Q: The target is a pyridoxamine 5'-phosphate oxidase family protein from Parvimonas, possibly just one domain of it, and the binder is a helical minibinder of 76 residues.

Target: MMFKEKYSKFFEKIGRSKFMVLSTSKDDFVTSRMVSIIVIDGKFYFQTDKNFKKYNQIIVNPNVSLCIDNIQINGICCDVGRPIENKTFCEIFKEKYPSSYKNYSLLESERLLEIEPIYIECWHYIEGVPYIEVFDVKNKKYTMKKYVR

Starting binder: EETSDDAIAHLIYLAQDDSISDENAAIASEFINRVGSVSSDEAARVSAARRVIDRLRNQDLTAEDLEEILSELRAA

Co-folded model of the target and the binder:
């Protein structure tokens, strides 16, 4: 009950679109870059050219991280087809980023990537005191605890 | 009809191309992080972002270019 309510409110605060830093890795070599994220039904989506470095890392290692402000998300990333084949993604992406849609979404090499979150951590400072908010998605466990050394 | 977020998303995508140097990509990231605090004028933000995109495509984006663009944005 508490997890579901808190998780729903988390996604309400994130909204439908956001720029986030995506970290990917292969053979212990980690790379990071910003991506344009579209949020649909508790999952994070972005599109990329299959020739870009991050795509080649993801197909070998689907474990990824997203980061924005005080939020860190661990997730499993997979190729779910062409962006134009997902009506919901296209509707939101075209509305938000029409020039990027026009230039890139129709390209044969463009892929749609889906990140399913497995762990979310948010750091808060409340009157100077650090708190850690955690969504353990796998176990559906929510905690909000003062950070103690 | 182009918004600043649309232009920023375009810039974000371009900076991921392997042909873009790490130095140029870092300068583009600094623009993205600062543009919102410098101005709330959407048309001016779009114009500034387009200038950064053009420089990035030519691999001719310097820290001096960034400060000039942001200075002109603040004045607009």
């Amino acid at each position: 009950m508490m997890f579901k309510e808190k998780y729903s409110k988390f996604f309400e605060k994130i909204g439908r679109s956001k720029f986030m830093v995506l970290s990917t890795s292969k053979d212990d070599f980690v790379t990071s870059r910003m991506v344009s994220i579209i949020v649909i039904d508790g999952k994070f989506y972005f599109q990329t050219d299959k020739n870009f470095k991050k795509y080649n890392q993801i197909i070998v290692n689907p474990n990824v991280s997203l980061c924005i402000d005080n939020i860190q998300i661990n997730g499993i990333c997979c190729d779910v087809g062409r962006p134009i084949e997902n009506k919901t993604f296209c509707e939101i992406f075209k509305e938000k980023y029409p020039s990027s849609y026009k230039n890139y979404s129709l390209l044969e090499s463009e892929r749609l990537l889906e990140i399913e979150p497995i762990y979310i951590e948010c750091w808060h400072y409340i009157e100077g005191v650090p708190y850690i908010e955690v969504f353990d998605v796998k176990n559906k466990k929510y905690t909000m605890k003062k950070y103690v050394r | 009809e182009e918004t600043s977020d649309d232009a920023i998303a375009h810039l974000i995508y371009l900076a991921q191309d392997d042909s873009i140097s790490d130095e140029n990509a870092a300068i583009a990231s600094e623009f993205i992080n600062r543009v919102g605090s410098v101005s709330s004028d959407e048309a001016a933000r779009v114009s500034a972002a387009r200038r950064v995109i053009d420089r990035l495509r030519n691999q001719d984006l310097t820290a001096e270019d960034l400060e000039e663009i942001l200075s002109e944005l603040r004045a607009a």

Where does the binder sit?

A: Its first helix lies across target strand residues Phe19, Met34 and Val35. The early turns meet the target's Tyr97, Pro98 and Ser99, the middle reaches its Tyr104 and Glu110, and the far end approaches its Phe52, Lys53 and Lys54. All structures and binding effects here come from computation, not measurement.

Q: Take the binder replacements A9G/R50T. Ala9 rests against target Phe19 and Tyr97, while Arg50, in the third helix, grazes target Ser99. Keep or toss, binding-wise?

A: Keep; predicted binding improves, and this becomes the working design. Gly9 lightly brushes target Phe19, Ser36, Tyr97 and Ser100, and Thr50 has no lasting contact. Binder Glu1, Glu2 and Arg57 gain contacts, while Ile32 loses its own. Removing a methyl group may let the helix settle closer, though either replacement could be responsible.

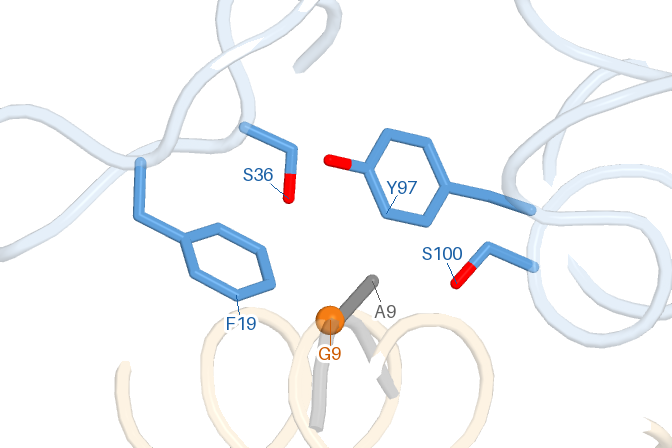
A9G beside target Phe19, Ser36, Tyr97 and Ser100, with the old side chain gray, the new orange and target residues blue. Each close-up shows one of several predicted models, with close polar atoms joined by dashes; some don't hold up in repeat predictions, and the text doesn't count them.

Q: Binder Glu2 now leans on target Pro98. Gln16, ending the first helix, lies against target Arg33 and Phe52 and hydrogen-bonds to the Met34 backbone. Any binding benefit from E2Q/Q16G?

A: Yes, a predicted benefit, so both join the working design. Gln2 hydrogen-bonds to target Ser99, and Gly16 skims target Phe52 and Lys54. Binder Ile12, Asp18 and Ile32 pick up target Val35, Phe52 and Met34 respectively, although binder Glu1 leaves target Ser99 and Arg57 leaves target Asn103. The pair may allow a snugger fit overall.

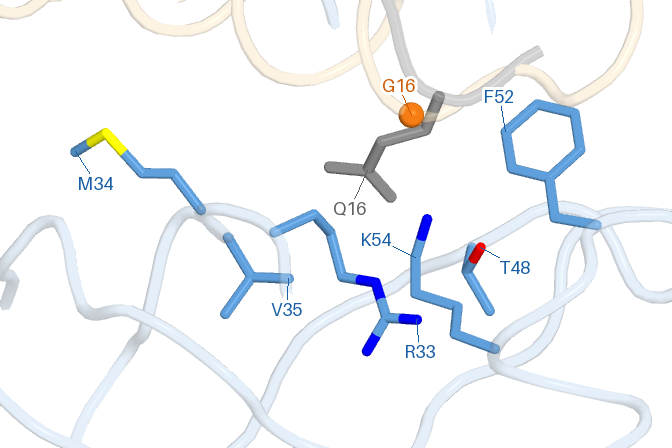
Q16G near target Arg33, Met34, Phe52 and Lys54.

Q: Gly9 faces target Phe19 and Tyr97, and the binder's loop residue Asp18 meets target Phe52 and Lys53, hydrogen-bonding to the latter's backbone. Which direction does binding move with G9W/D18L?

A: Sharply downward in the prediction. No reliable bound arrangement emerges, so the new contacts are unknown. Tryptophan plausibly needs more room than position 9 offers.

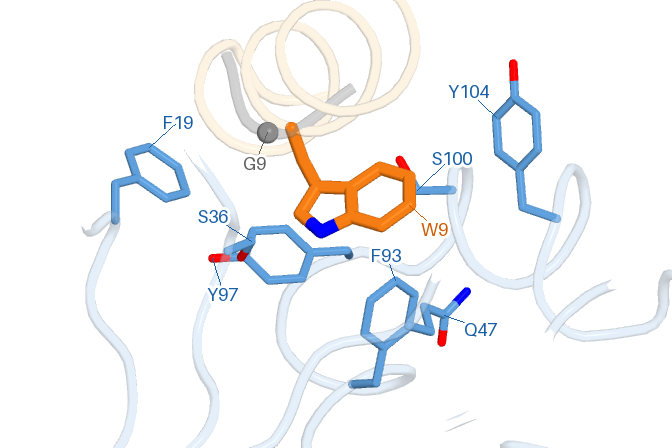
G9W among target Phe19, Ser36, Tyr97 and Ser100.

Q: Binder Asp5 forms a salt bridge with target Lys96, Asp6 hydrogen-bonds to target Ser99, Tyr13 to target Glu110, and Asp17 touches target Phe52. D5V/D6H/Y13K/D17L: keep or toss?

A: Toss; modelled binding is far worse, and the binder cannot be placed with confidence. Giving up several polar anchors at once is a likely cause.

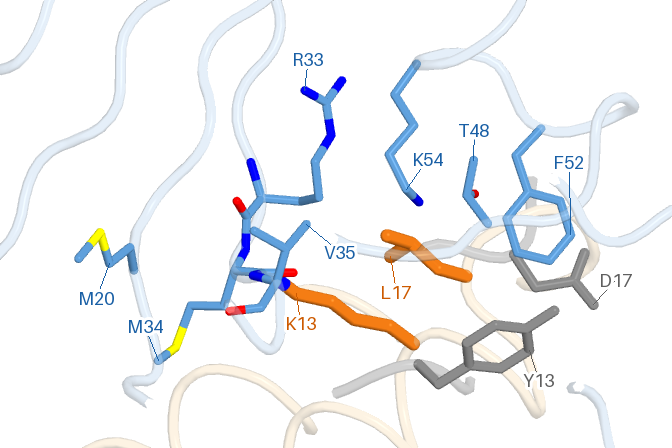
Y13K/D17L laid onto the earlier pose, near target Met34, Phe52 and Lys54.

Q: Binder Ile8, Ile12 and Ile32 together cover target Phe19, Met34 and Val35, with Gly9 alongside. Any benefit from I8V/G9R/I12T/I32T?

A: None. It's a major predicted liability, and the pose is uncertain. Smaller or more polar side chains would cover that hydrophobic patch less well, and arginine may crowd position 9.

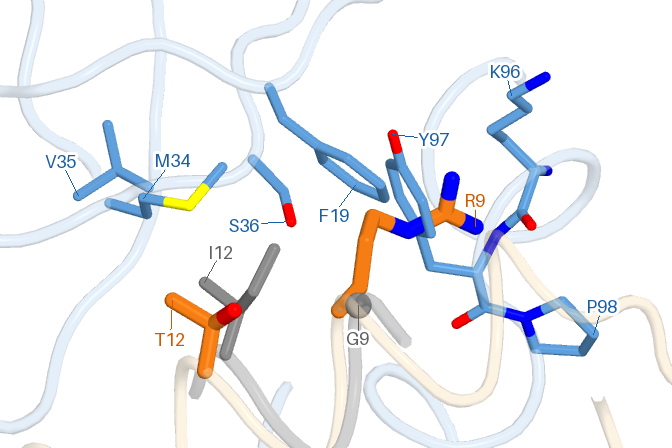
G9R/I12T superimposed on the earlier pose, with target Phe19, Met34, Val35 and Tyr97.

Q: D5T/D18E alters the binder aspartates that reach target Lys96 and Lys53. Which way does binding move?

A: Downward, as computed. Thr5 rests on target Tyr97 without the salt bridge, while Glu18 preserves the old contacts. The missing charge pair is the more visible suspect, but the longer loop side chain may also cost something.

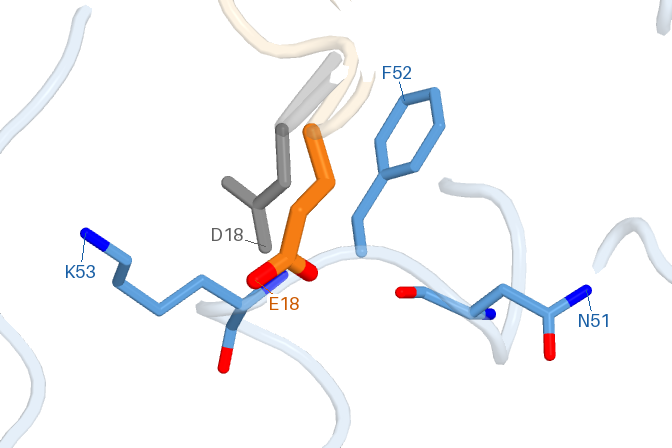
D18E beside target Asn51, Phe52 and Lys53.

Q: Binder His10 hydrogen-bonds to target Tyr104, Ile12 sits on the hydrophobic patch, and Thr3 and Leu14 just graze target Lys96 and Tyr104 respectively. T3R/H10W/I12V/L14R: keep or toss?

A: Toss; predicted binding drops steeply. Trp10, Val12 and Arg14 retain their predecessors' partners, Arg3 finds no steady one, and binder Arg57 loses the hydrogen bond it makes to target Tyr104 in the working design. These modest shifts don't fully explain so large a drop.

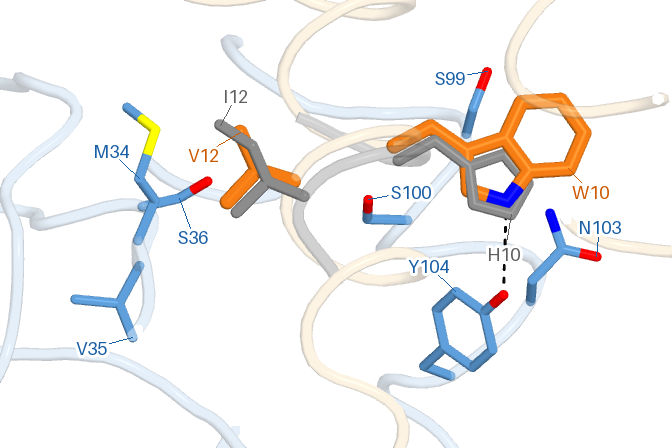
H10W/I12V with target Met34, Val35, Ser99 and Tyr104.

Q: Is there any benefit from I12T/Y13F/D18E/R57K? Ile12 covers the patch, while Tyr13, Asp18 and Arg57 hydrogen-bond to target Glu110, Lys53 and Tyr104 respectively.

A: None; this design is expected to bind far worse. Thr12 lets go of target Phe19. Phe13 stays in place but lacks the hydroxyl for target Glu110, Glu18 only brushes target Asn51 and Phe52, and Lys57 makes no persistent contact. The losses probably add up.

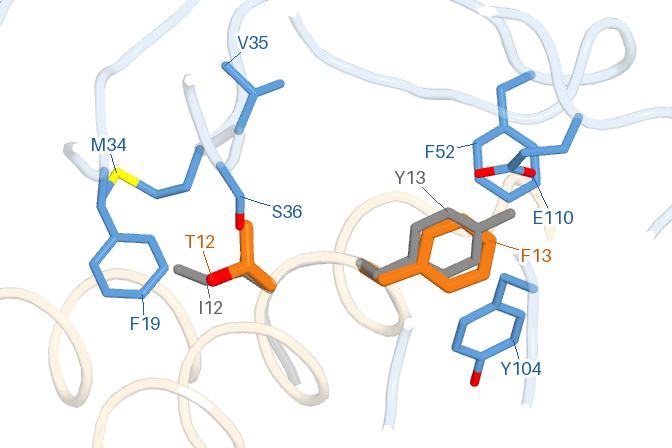
Y13F/I12T with target Phe19, Phe52, Tyr104 and Glu110.

Q: Binder Asp5 pairs with target Lys96, and His10 lies against target Ser99 and Tyr104. Where does binding go with D5K/H10R?

A: Far downward, by prediction. Lys5 turns to target Phe19 and Tyr97 and hydrogen-bonds to target Ser17. Arg10 still touches target Tyr104, but neither it nor binder Arg57 hydrogen-bonds there. The new contacts seem poor compensation for those bonds and the salt bridge.

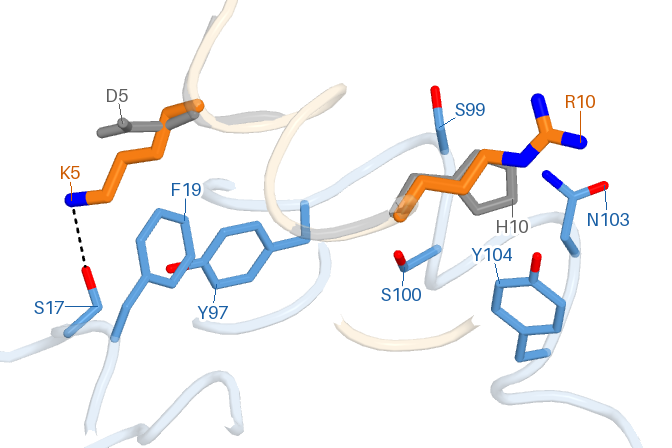
H10R/D5K near target Ser17, Phe19, Tyr97 and Tyr104.

Q: Binder Gly16 skims target Phe52 and Lys54, and Arg57 bonds to target Tyr104. G16I/R57I: keep or toss?

A: Toss; computed binding is much worse, with no trustworthy pose. A branched side chain may not fit at position 16, and isoleucine at 57 cannot supply arginine's hydrogen bond.

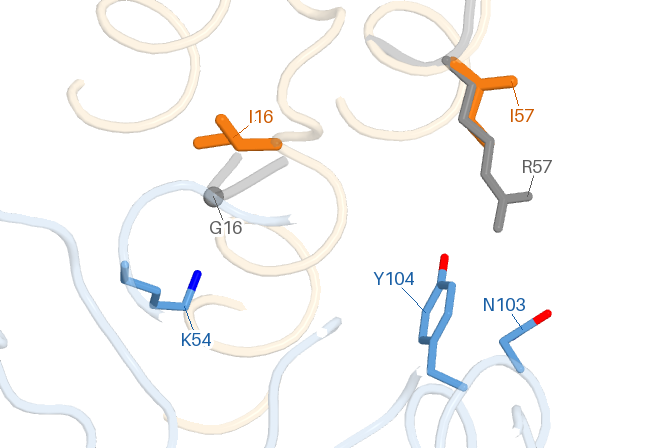
R57I/G16I laid onto the earlier pose, with target Lys54, Asn103 and Tyr104.

Q: Binder Asp6 bonds to both the backbone and side chain of target Ser99. Tyr13 contacts target Phe52, Tyr104 and Glu110, with Leu14 grazing that tyrosine and Asp17 on that phenylalanine. Any benefit from D6A/Y13I/L14M/D17E?

A: None. The predicted penalty is large, and the binder's placement is unresolved. Alanine and isoleucine cannot make the old side-chain hydrogen bonds, which probably contributes.

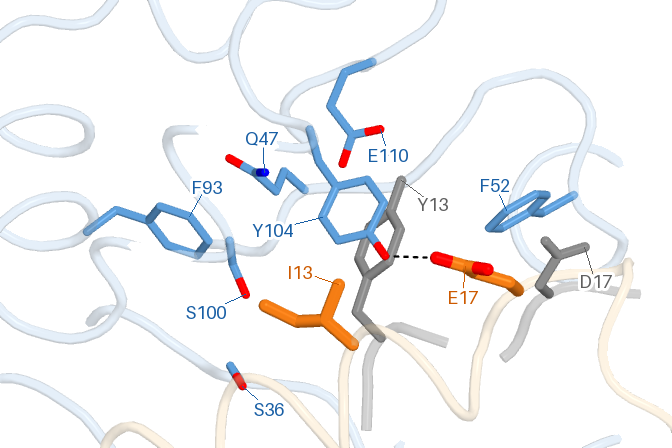
Y13I/D17E near target Phe52, Tyr104 and Glu110.

Q: Binder Gln2 and His10 bond to target Ser99 and Tyr104 respectively, Ile12 covers the patch, and Gly16 hardly touches the target. Which direction does binding take with Q2E/H10D/I12V/G16Q?

A: Steeply downward in the model. Glu2 merely grazes target Ser99. Yet Asp10 hydrogen-bonds to target Ser100 and Tyr104, Val12 holds the patch, and Gln16 bonds to target Met34 and Lys54. The contacts alone don't explain the result, though it fits the earlier gain from E2Q/Q16G, which this design reverses.

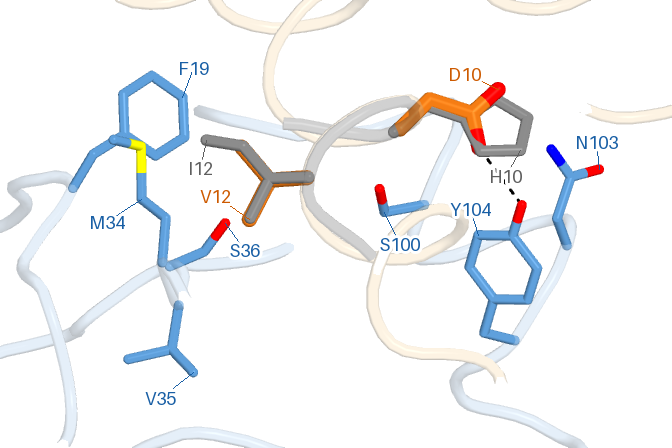
I12V/H10D with target Phe19, Val35, Ser100 and Tyr104.

Q: D6E/Y13R replaces the binder residues bonded to target Ser99 and Glu110. Keep or toss?

A: Toss; expected binding falls a long way. Glu6 retains aspartate's contacts and Arg13 forms a salt bridge with target Glu110, but binder Gln2 and Arg57 lose their hydrogen bonds. The longer side chains may nudge the binder out of position.

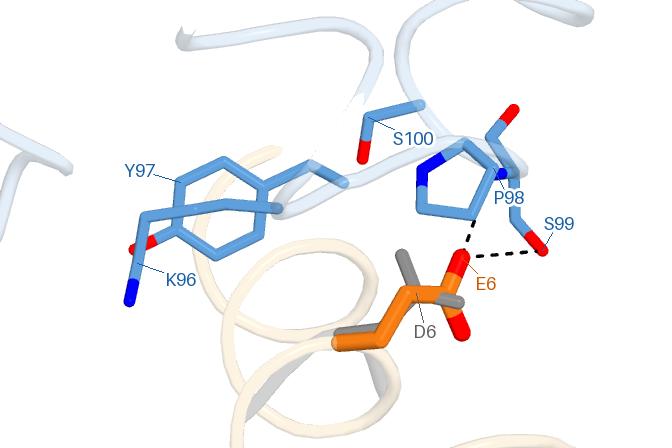
D6E beside target Tyr97, Pro98 and Ser99.

Q: Binder Ile8 rests on target Phe19, and Arg57 bonds to target Tyr104. Any benefit from I8S/R57N?

A: None; it's a predicted liability. Ser8 still meets the target ring, though presumably with less nonpolar surface, and Asn57 has no stable partner, perhaps because it is too short.

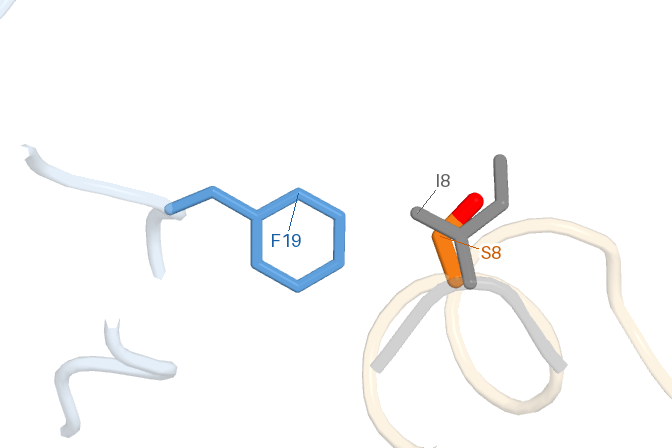
I8S next to target Phe19.

Q: Binder Tyr13, Asp17 and Asp18 all contact target Phe52, while Asn33, in the second helix, brushes target Met34. Which way does binding move with Y13G/D17I/D18Y/N33L?

A: Strongly downward, as predicted, leaving no dependable pose. Removing the tyrosine ring likely opens a gap mid-interface, although its share of the loss can't be separated out.

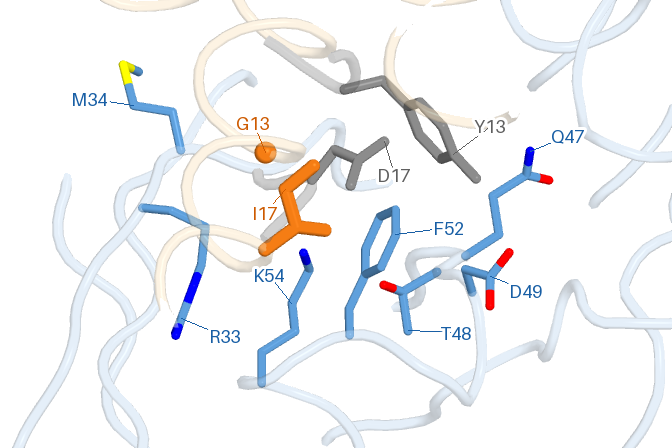
Y13G/D17I near target Met34, Phe52 and Lys54.

Q: D17W/N33W changes the binder aspartate on target Phe52 and the asparagine near target Met34. Keep or toss?

A: Toss; modelled binding worsens. Trp17 lies against target Phe52 and Tyr104, Trp33 has no consistent contact, and binder Tyr13 loses target Phe52. The new ring at 17 may be competing with that tyrosine for space.

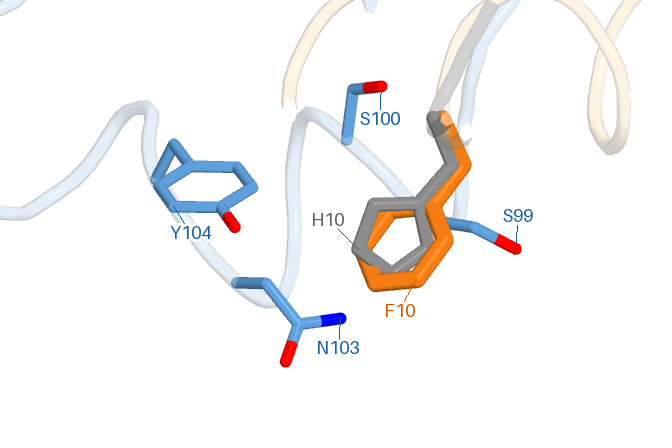
D17W with target Phe52 and Tyr104.

Q: Binder His10 bonds to target Tyr104, and Asp18 to the backbone of target Lys53. Any benefit from H10F/D18Q?

A: None; computed binding is weaker. Phe10 touches target Ser99, Asn103 and Tyr104 without a hydrogen bond, and binder Arg57 loses its bond too. Gln18 stays on target Phe52 but bonds to the target's Asn51 backbone instead. Extra packing apparently doesn't replace the original polar network.

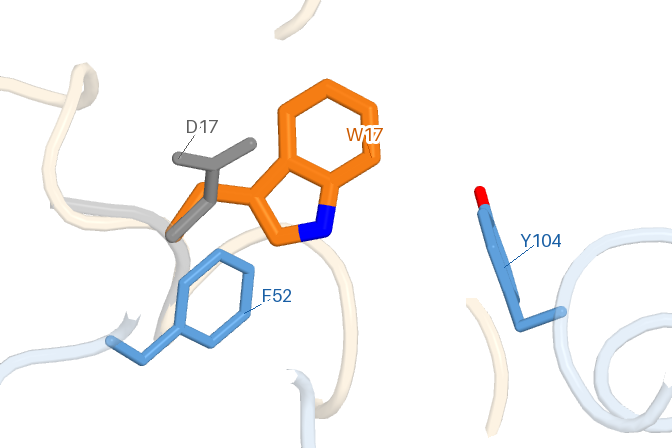
H10F beside target Ser99, Asn103 and Tyr104.

Q: Binder Gly9 lightly touches target Phe19 and Tyr97, as Gly16 does target Phe52 and Lys54. Where does binding go with G9E/G16W?

A: Far downward in the prediction, and no convincing complex forms. Every design that enlarges either glycine has fared badly so far, which suggests tight clearance, though other replacements always come along.

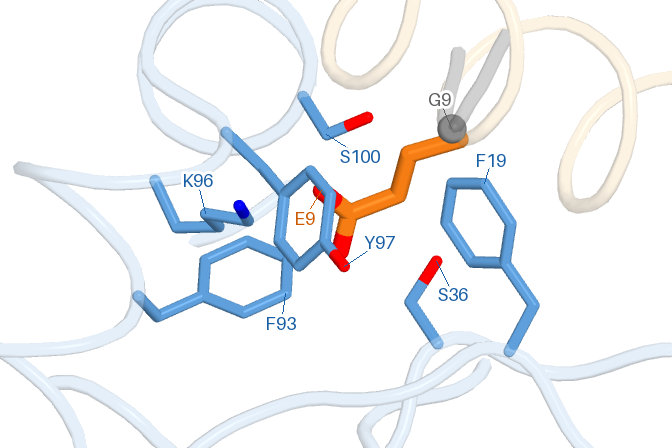
G9E overlaid on the earlier pose, among target Phe19, Ser36, Tyr97 and Ser100.

Q: Binder Leu14 grazes target Tyr104 and Asp17 rests on target Phe52. Ser47 and Ala63, in the third and fourth helices, have no regular target contact. L14I/D17S/S47A/A63E: keep or toss?

A: Keep; predicted binding improves, and this becomes the working design. Ile14 and Ser17 retain the same partners, Ala47 and Glu63 remain off the interface, and the binder's Gly16 backbone gains a hydrogen bond to target Lys54. A slight shift at the helix end may help, but no single replacement can take the credit.

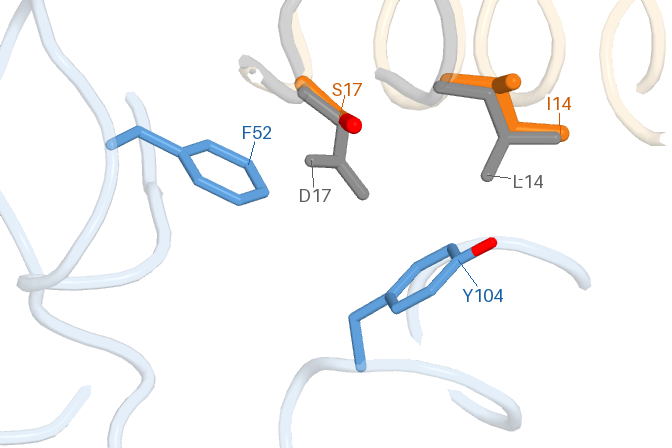
D17S/L14I beside target Phe52 and Tyr104.

Q: Which design is best overall?

A: That one, which carries E2Q/A9G/L14I/Q16G/D17S/S47A/R50T/A63E. It is predicted to bind far better than the start, with a confidently modelled interface.

Final binder: EQTSDDAIGHLIYIAGSDSISDENAAIASEFINRVGSVSSDEAARVAAATRVIDRLRNQDLTEEDLEEILSELRAA

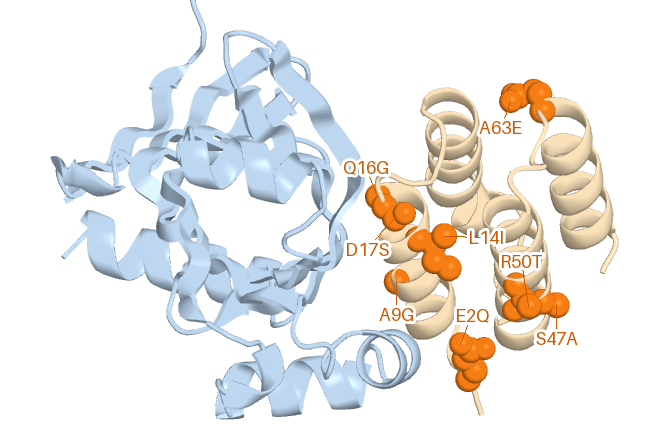
The whole final complex, with the target pale blue, the binder pale orange and side chains that differ from the start as orange spheres.

Q: What does this target want from a binder?

A: The predictions favor a close-fitting helix with hydrophobic packing flanked by polar anchors. Binder isoleucines at 8, 12 and 32 cover target Phe19, Met34 and Val35. Binder Tyr13 offers a ring to target Phe52 and Tyr104 and a hydroxyl to target Glu110. Short acidic side chains suit binder positions 5, 6 and 18, facing target Lys96, Ser99 and the Lys53 backbone. Binder Gln2 adds a hydrogen bond to target Ser99, and His10 and Arg57 both bond to target Tyr104.

They also favor glycine at binder positions 9 and 16, and accommodate serine at 17. They argue against bulk at those positions, smaller or polar residues over the hydrophobic patch, and replacements that lengthen or remove the polar anchors, even when new contacts appear. Because every design changes several residues together, each of these preferences is an inference.